A minibinder against the trigger factor PPIase domain

We start with a 92-residue helical minibinder set against the FKBP-type PPIase domain of trigger factor from Francisella tularensis subsp. novicida.

The target: DDKVTIDFVGKKDGEAFEGGTANDTDVIIGSGQMIPGFEDGIIGMKKGEQKTITVTFPQDYQNKDLAGAETTFDITVKKIQQAELP

The starting design: SLNDIIVEIFRAANTKNPEILEKAFLIQEKRLAKLKMKSEDYKEVVLKNLRKMRNMVEKYKKNPKKLKKVYAFIDFFLNLFFPPAAEAYRKQ

This is the structural model for those sequences.
């Protein structure tokens, strides 16, 4: 359950879509809470690494431009903090 | 539950009223802070992200063009990071 700080840019048809860009966002890997494919795409990335992953939005997604859409996310890992258990 | 907390934020965001949304963030952040969860690290990450979104609302609540972008980000973020809550909200 590592904490990872990422920047991401979500794109549809090669263009960044509104609301899909974020900087310095913390996520917990292994939480099981994220949309399928997003967390899996980040697993194994190293600090400073950039990777493009593909995420398909559910057909009933509220935003009709994204519902059922195949999108890509350009991910940059800024920081990795391993969880240490006492 | 975490899903209940996130659903209330979805509901407030869909009012398109920034004062209602900002108030909802404050209320739900307090609920989350008191919620017992297996991972305190996960809880703190969620709290940090909720506070970040609330701050975006406060910063841009008088700028309709930027506020529209803030709503889009909040909707996207919640759907990306909390799919069970998003599904629960949609079914209401």
């Amino acid at each position: 359950d590592d904490k990872v700080t990422i920047d991401f840019v979500g794109k549809k048809d090669g263009e960044a879509f509104e609301g899909g860009t974020a900087n310095d966002t913390d996520v917990i890997i292994g939480s099981g809470q994220m949309i399928p494919g997003f967390e899996d795409g980040i697993i194994g990335m190293k600090k400073g690494e950039q990777k493009t992953i593909t995420v398909t939005f559910p057909q009933d997604y509220q935003n009709k431009d994204l519902a059922g859409a195949e999108t890509t996310f350009d991910i940059t890992v800024k920081k990795i903090q391993q969880a240490e258990l006492p | 539950s975490l899903n209940d907390i996130i659903v209330e934020i979805f509901r407030a965001a869909n009012t398109k009223n920034p004062e209602i949304l900002e108030k909802a963030f404050l209320i739900q952040e307090k609920r989350l802070a008191k919620l017992k969860m297996k991972s305190e690290d996960y809880k703190e990450v969620v709290l940090k992200n909720l506070r970040k979104m609330r701050n975006m609302v406060e910063k841009y609540k008088k700028n309709p063009k930027k506020l529209k972008k803030v709503y889009a980000f909040i909707d996207f973020f919640l759907n990306l990071f909390f799919p069970p809550a998003a599904e629960a909200y949609r079914k209401q």

The binder's helix 3 lies along the target strand bearing Asp26 and Ile28. Helix 4 presents Phe76, Leu80 and Phe81 to a hydrophobic patch around target Phe8, Ile35 and Phe38, while helix 5 reaches target Gln33 and Asp60. Every structure and every shift in binding here is computed, not measured. Each variant changes the best binder so far, the incumbent.

1. Changing Asn55 to Arg gives a predicted match for the incumbent, which stays. Neither side chain holds a steady target contact from this spot in helix 3, so the added charge apparently finds no partner.

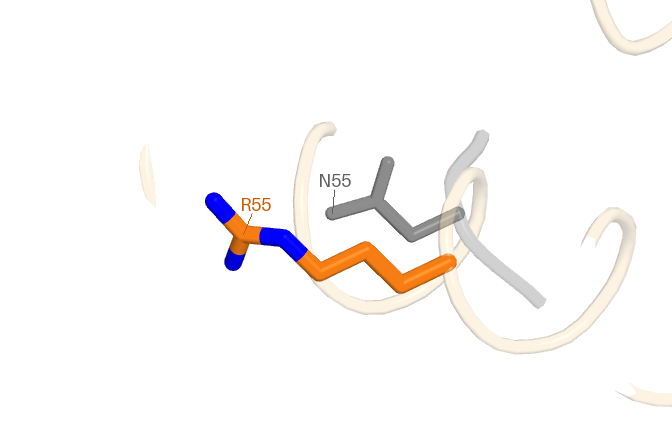
Asn55 to Arg, with the old side chain gray and the new one orange; target residues, blue in these close-ups, are too distant to be drawn here. In every panel, a dashed line is a polar contact in that particular model; the discussion ignores those that don't recur across predictions.

2. Asp41 to Glu with Asn49 to His is predicted to favor binding, and both carry forward. In helix 3, the longer Glu41 turns a glancing touch on target Ile28 into packing against Ile28 and Lys3. His49 keeps the hydrogen bond to the target's Asp26 backbone and adds packing on Thr25 and Asp26. Either change could be responsible.

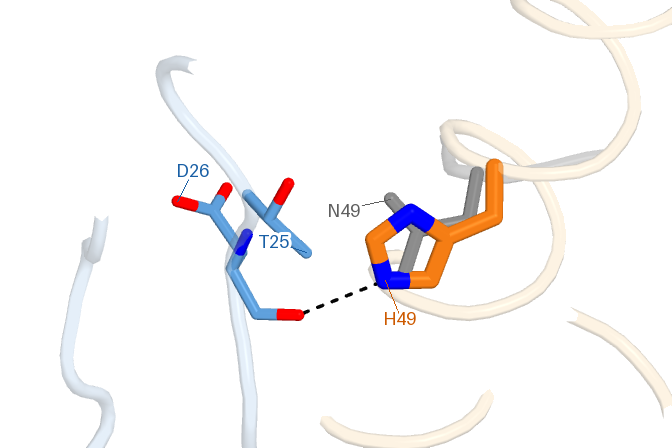
Asn49 to His, beside target Thr25 and Asp26.

3. Once Phe10 to Tyr, Phe73 to Leu and Phe82 to Glu are introduced, predicted binding becomes far weaker, and we discard them. Previously, binder Phe73 rested on target Gly19 and Ala22, Phe82 grazed target Gln33, and Phe10 had no steady contact. The new complex cannot be placed reliably, so contacts cannot identify the cause.

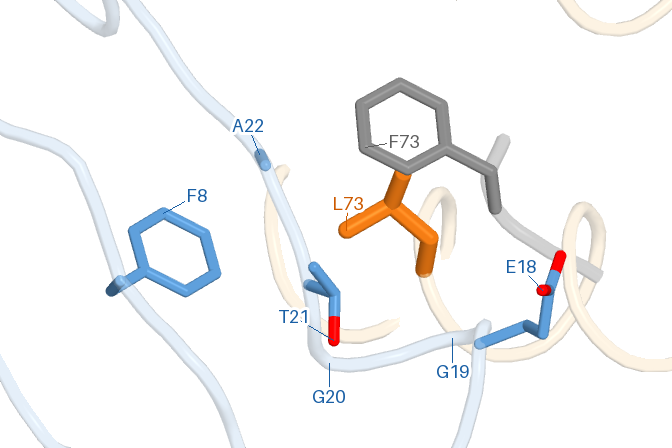
Binder Phe73 to Leu, with target Phe8 and the stretch from Glu18 to Ala22.

4. The His49 to Leu variant should bind less avidly than the incumbent, so His stays. Leucine loses the packing on target Thr25 and Asp26, along with the hydrogen bond to that strand's backbone. Asn and His can both make this bond, which suggests the position needs a polar side chain.

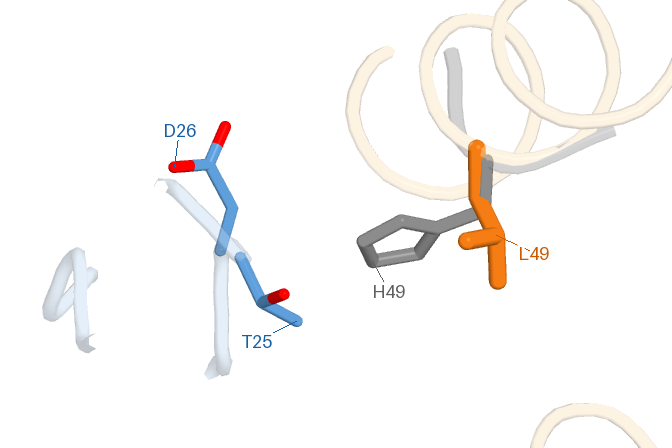
His49 to Leu, beside target Thr25 and Asp26.

5. With Phe10 to Pro and Arg90 to Tyr, the design is predicted to underperform the incumbent, and neither is kept. In helix 5, Arg90 forms a salt bridge and a hydrogen bond with target Asp60; tyrosine retains only packing on target Gln62. Position 10 has no steady contact either way, but proline could also disturb helix 1.

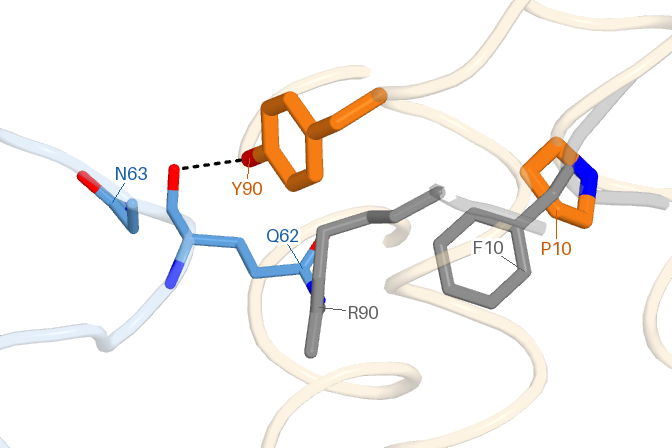
Arg90 to Tyr and Phe10 to Pro, with the old binder laid onto the new pose near target Gln62 and Asn63.

6. Pro83 to Ala is favorable for computed binding and joins the incumbent. Proline, early in helix 5, packs against target Gln33, Met34 and Ile35. Alanine gives that up for a backbone-to-backbone hydrogen bond with Gln33, and binder Pro84 now leans on Gln33 too. The likely explanation is the backbone NH, which alanine has and proline lacks.

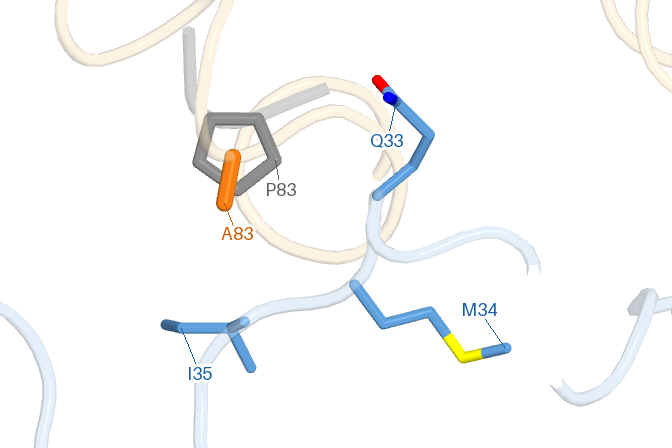
Pro83 to Ala, beside target Gln33, Met34 and Ile35.

7. Introducing Lys48 to Pro and Ala83 to Val makes a weaker binder in the model, so we drop both. Val83 keeps the backbone bond and restores packing on target Gln33, Met34 and Ile35. Pro48, however, forfeits the salt bridge to target Asp26 and may distort helix 3. That makes it the likelier cause, though it is not tested alone.

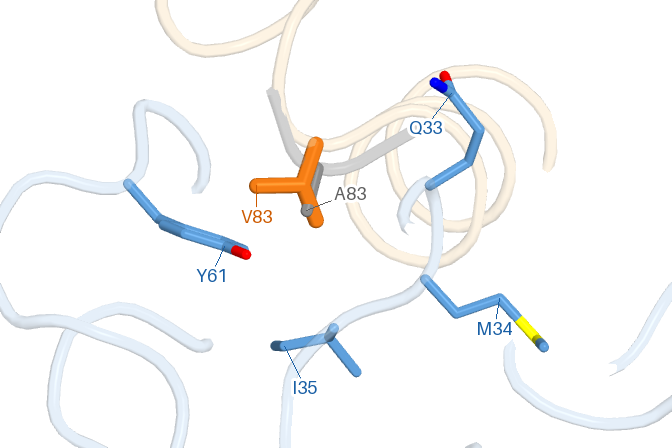
Ala83 to Val, with target Gln33, Met34, Ile35 and Tyr61.

8. The Tyr89 to His variant should bind about as well as the incumbent, and Tyr remains. The smaller ring only brushes target Gln62, where tyrosine packs against it, so this helix 5 contact seems to contribute little.

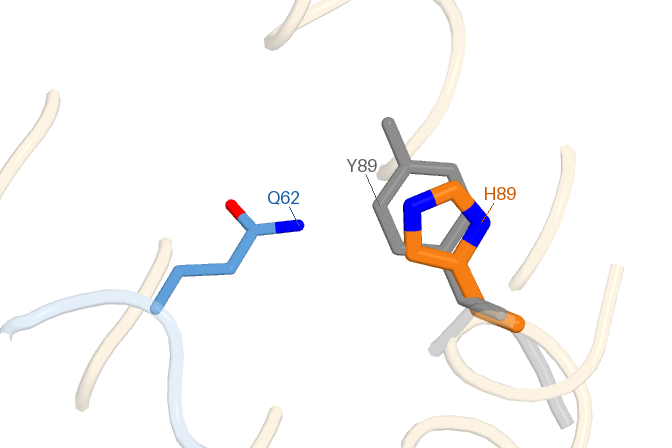
Tyr89 to His, beside target Gln62.

9. Lys69 to Arg comes out level with the incumbent in predicted binding and is not adopted. Both positive side chains merely graze target Glu18 from helix 4, so the swap alters little.

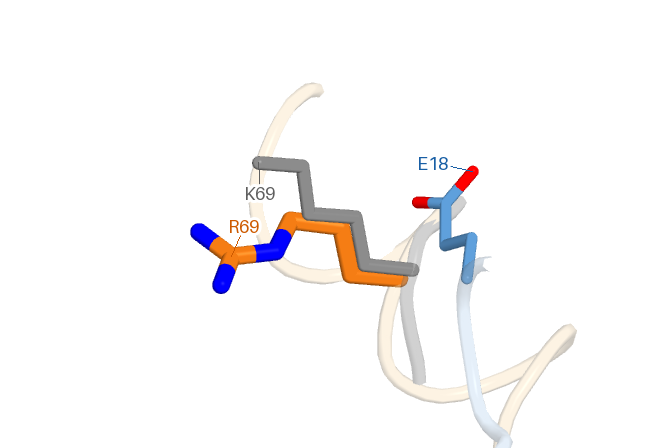
Lys69 to Arg, beside target Glu18.

10. Leu80 to Asp with Phe81 to His is predicted to be highly unfavorable, and we reject the pair. Both original residues pack on target Phe8 and Phe38, with Leu80 also on Ile35 and Phe81 on Thr25, Val27 and Met34. No dependable binding arrangement emerges afterward, plausibly because burying charged and polar groups against this greasy surface is costly.

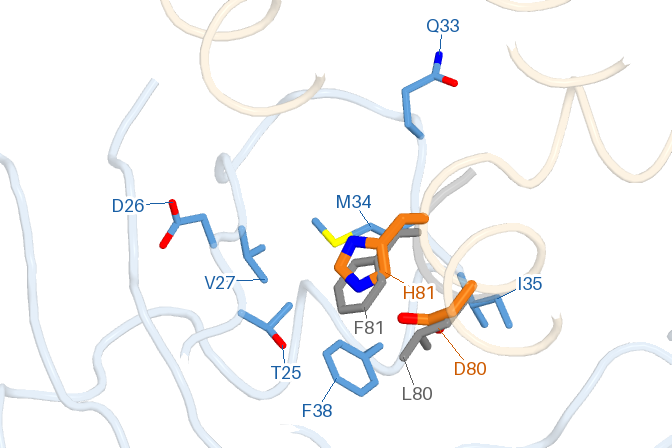
Leu80 to Asp and Phe81 to His, with target residues including Val27, Met34, Ile35 and Phe38.

11. Once Phe81 to Met is introduced, the design becomes a tighter predicted binder and the new incumbent. Methionine keeps target Val27 and Met34 but lets go of Phe8, Thr25 and Phe38. Those losses do not explain the gain; perhaps a flexible hydrophobic chain fits with less strain than a rigid ring.

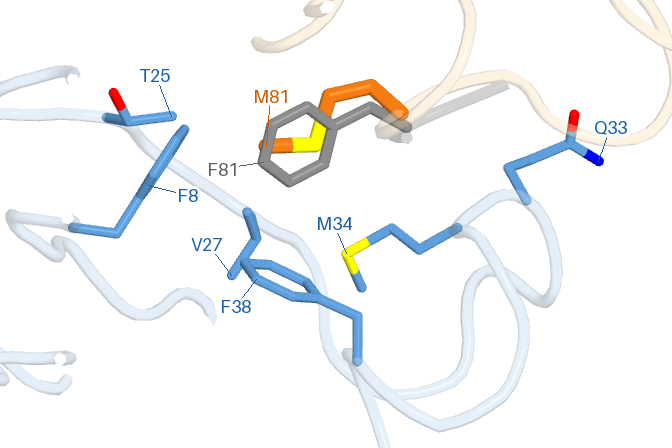
Phe81 to Met, with target residues including Phe8, Val27, Met34 and Phe38.

12. The variant with Lys69 to Arg, Ala83 to Gly and Pro84 to Thr should bind less avidly, so the incumbent stands. Arg69 now forms a salt bridge with target Glu18, Gly83 keeps the backbone bond to target Gln33, and Thr84 swaps packing on Gln33 for a hydrogen bond. Binder Lys52, though, loses its bond to the target's Asp24 backbone. Since Arg69 alone is neutral, we might suspect a loosened start to helix 5.

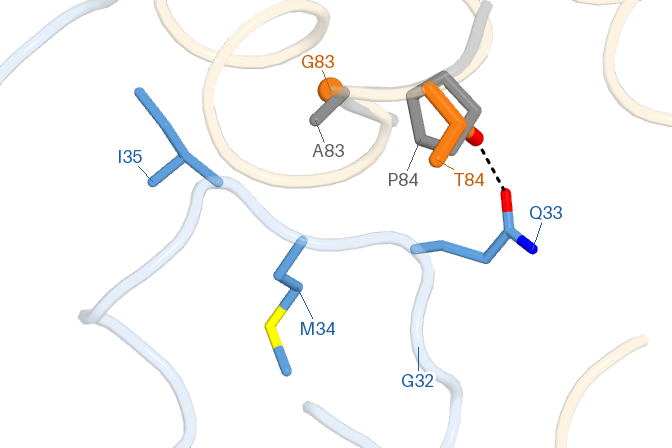
Ala83 to Gly and Pro84 to Thr, beside target Gly32 through Ile35.

13. Lys52 to Arg with Phe76 to Met is predicted to outperform the incumbent, and both are kept. Arg52 moves its hydrogen bond from the target's Asp24 backbone to that of Asn23. Met76 loses target Phe57 but still packs on target Phe8, Phe17, Gly19, Gly20 and Phe73, and binder Leu80 now reaches that Phe73 too. The pocket may fit better, but we cannot separate the two changes.

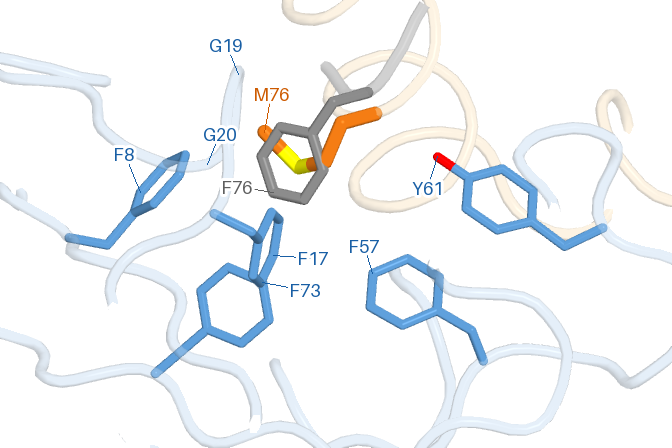
Phe76 to Met, among target residues including Phe8, Phe17, Phe57 and Phe73.

14. Together, Leu2 to Tyr, Phe73 to Tyr and Asn79 to Pro favor predicted binding, and all carry forward. Both tyrosines touch the target more lightly than their predecessors, Tyr2 at Gln33 and Tyr73 around Gly19 and Ala22. In helix 4, Pro79 keeps target Tyr61 and adds Phe57, while binder Asp75 gains a hydrogen bond to target Asn63. Proline's nonpolar ring may suit those aromatics, though its contribution is not isolated.

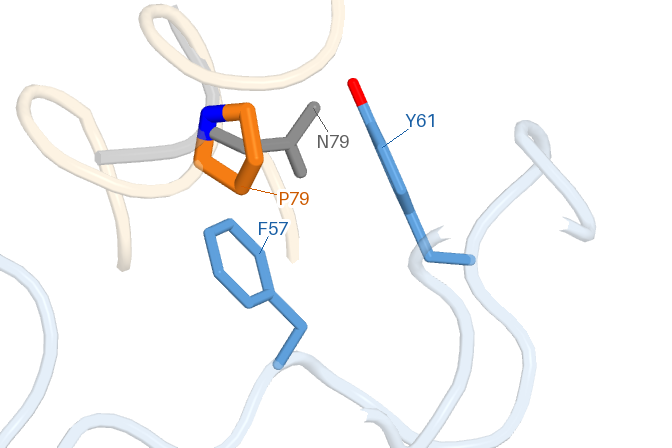
Asn79 to Pro, beside target Phe57 and Tyr61.

15. With Tyr42 to His, Tyr89 to Phe and Arg90 to Trp introduced, modelled binding weakens, and we keep none. His42 holds target Ile28 and Ser31 but loses Gln33, while Phe89 packs more closely on target Gln62. Trp90 spreads over target Pro58, Asp60 and Tyr61 without the salt bridge. The added packing apparently fails to repay the losses.

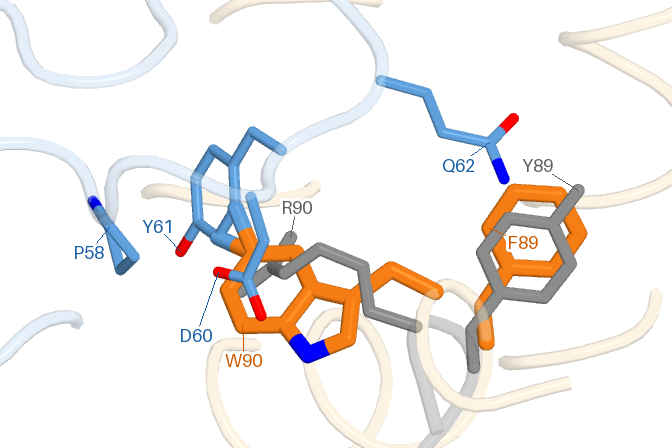
Arg90 to Trp and Tyr89 to Phe, with target Pro58, Asp60, Tyr61 and Gln62.

16. The variant with Tyr2 to Trp and Arg90 to Pro should bind less avidly than the incumbent and is set aside. Trp2 gains packing and a hydrogen bond at target Gln33, but Pro90 hardly reaches target Asp60. Every replacement of Arg90 loses the salt bridge and fares worse, suggesting it matters, although each comes with other changes.

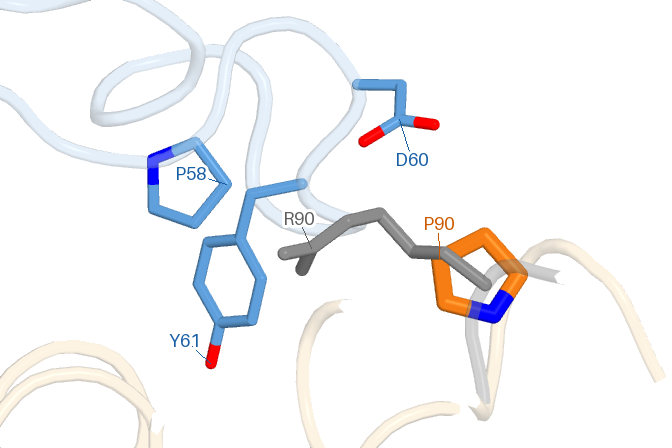
Arg90 to Pro, with target Pro58, Asp60 and Tyr61.

The best design is variant 14, with a confidently modelled interface and predicted binding far better than the start's. It carries the new residues Tyr2, Glu41, His49, Arg52, Tyr73, Met76, Pro79, Met81 and Ala83.

Its sequence: SYNDIIVEIFRAANTKNPEILEKAFLIQEKRLAKLKMKSEEYKEVVLKHLRRMRNMVEKYKKNPKKLKKVYAYIDMFLPLMFAPAAEAYRKQ

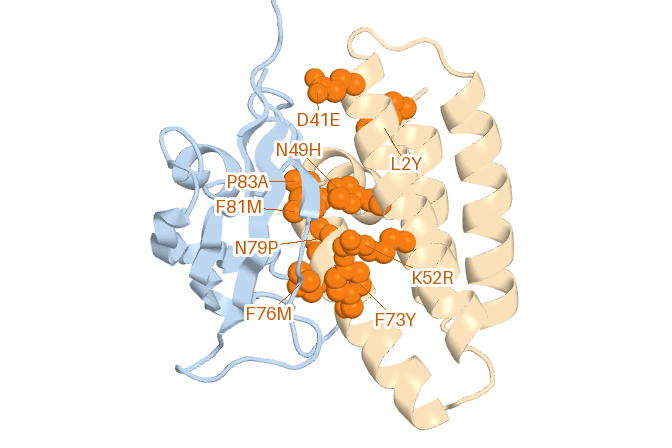
The final complex, with the target pale blue, the binder pale orange, and side chains that differ from the start as orange spheres.

So what does this target want? The predictions favor a hydrophobic center: binder Met76, Leu80 and Met81 against the target's aromatic and aliphatic patch, with Pro79 beside target Phe57 and Tyr61. Bigger need not be better, since methionine beats phenylalanine at 81.

Around that center, they favor hydrogen bonds to the target's backbone: His49 to Asp26, Arg52 to Asn23 and Asp24, and the main chains of Leu80 and Ala83 to Ile35 and Gln33. They also favor keeping positive Lys48 and Arg90 opposite target Asp26 and Asp60, though that evidence comes from combined changes.

They disfavor making 80 and 81 charged or polar together, putting leucine at 49, and keeping proline at 83. The single swaps at binder positions 55, 69 and 89 make little predicted difference.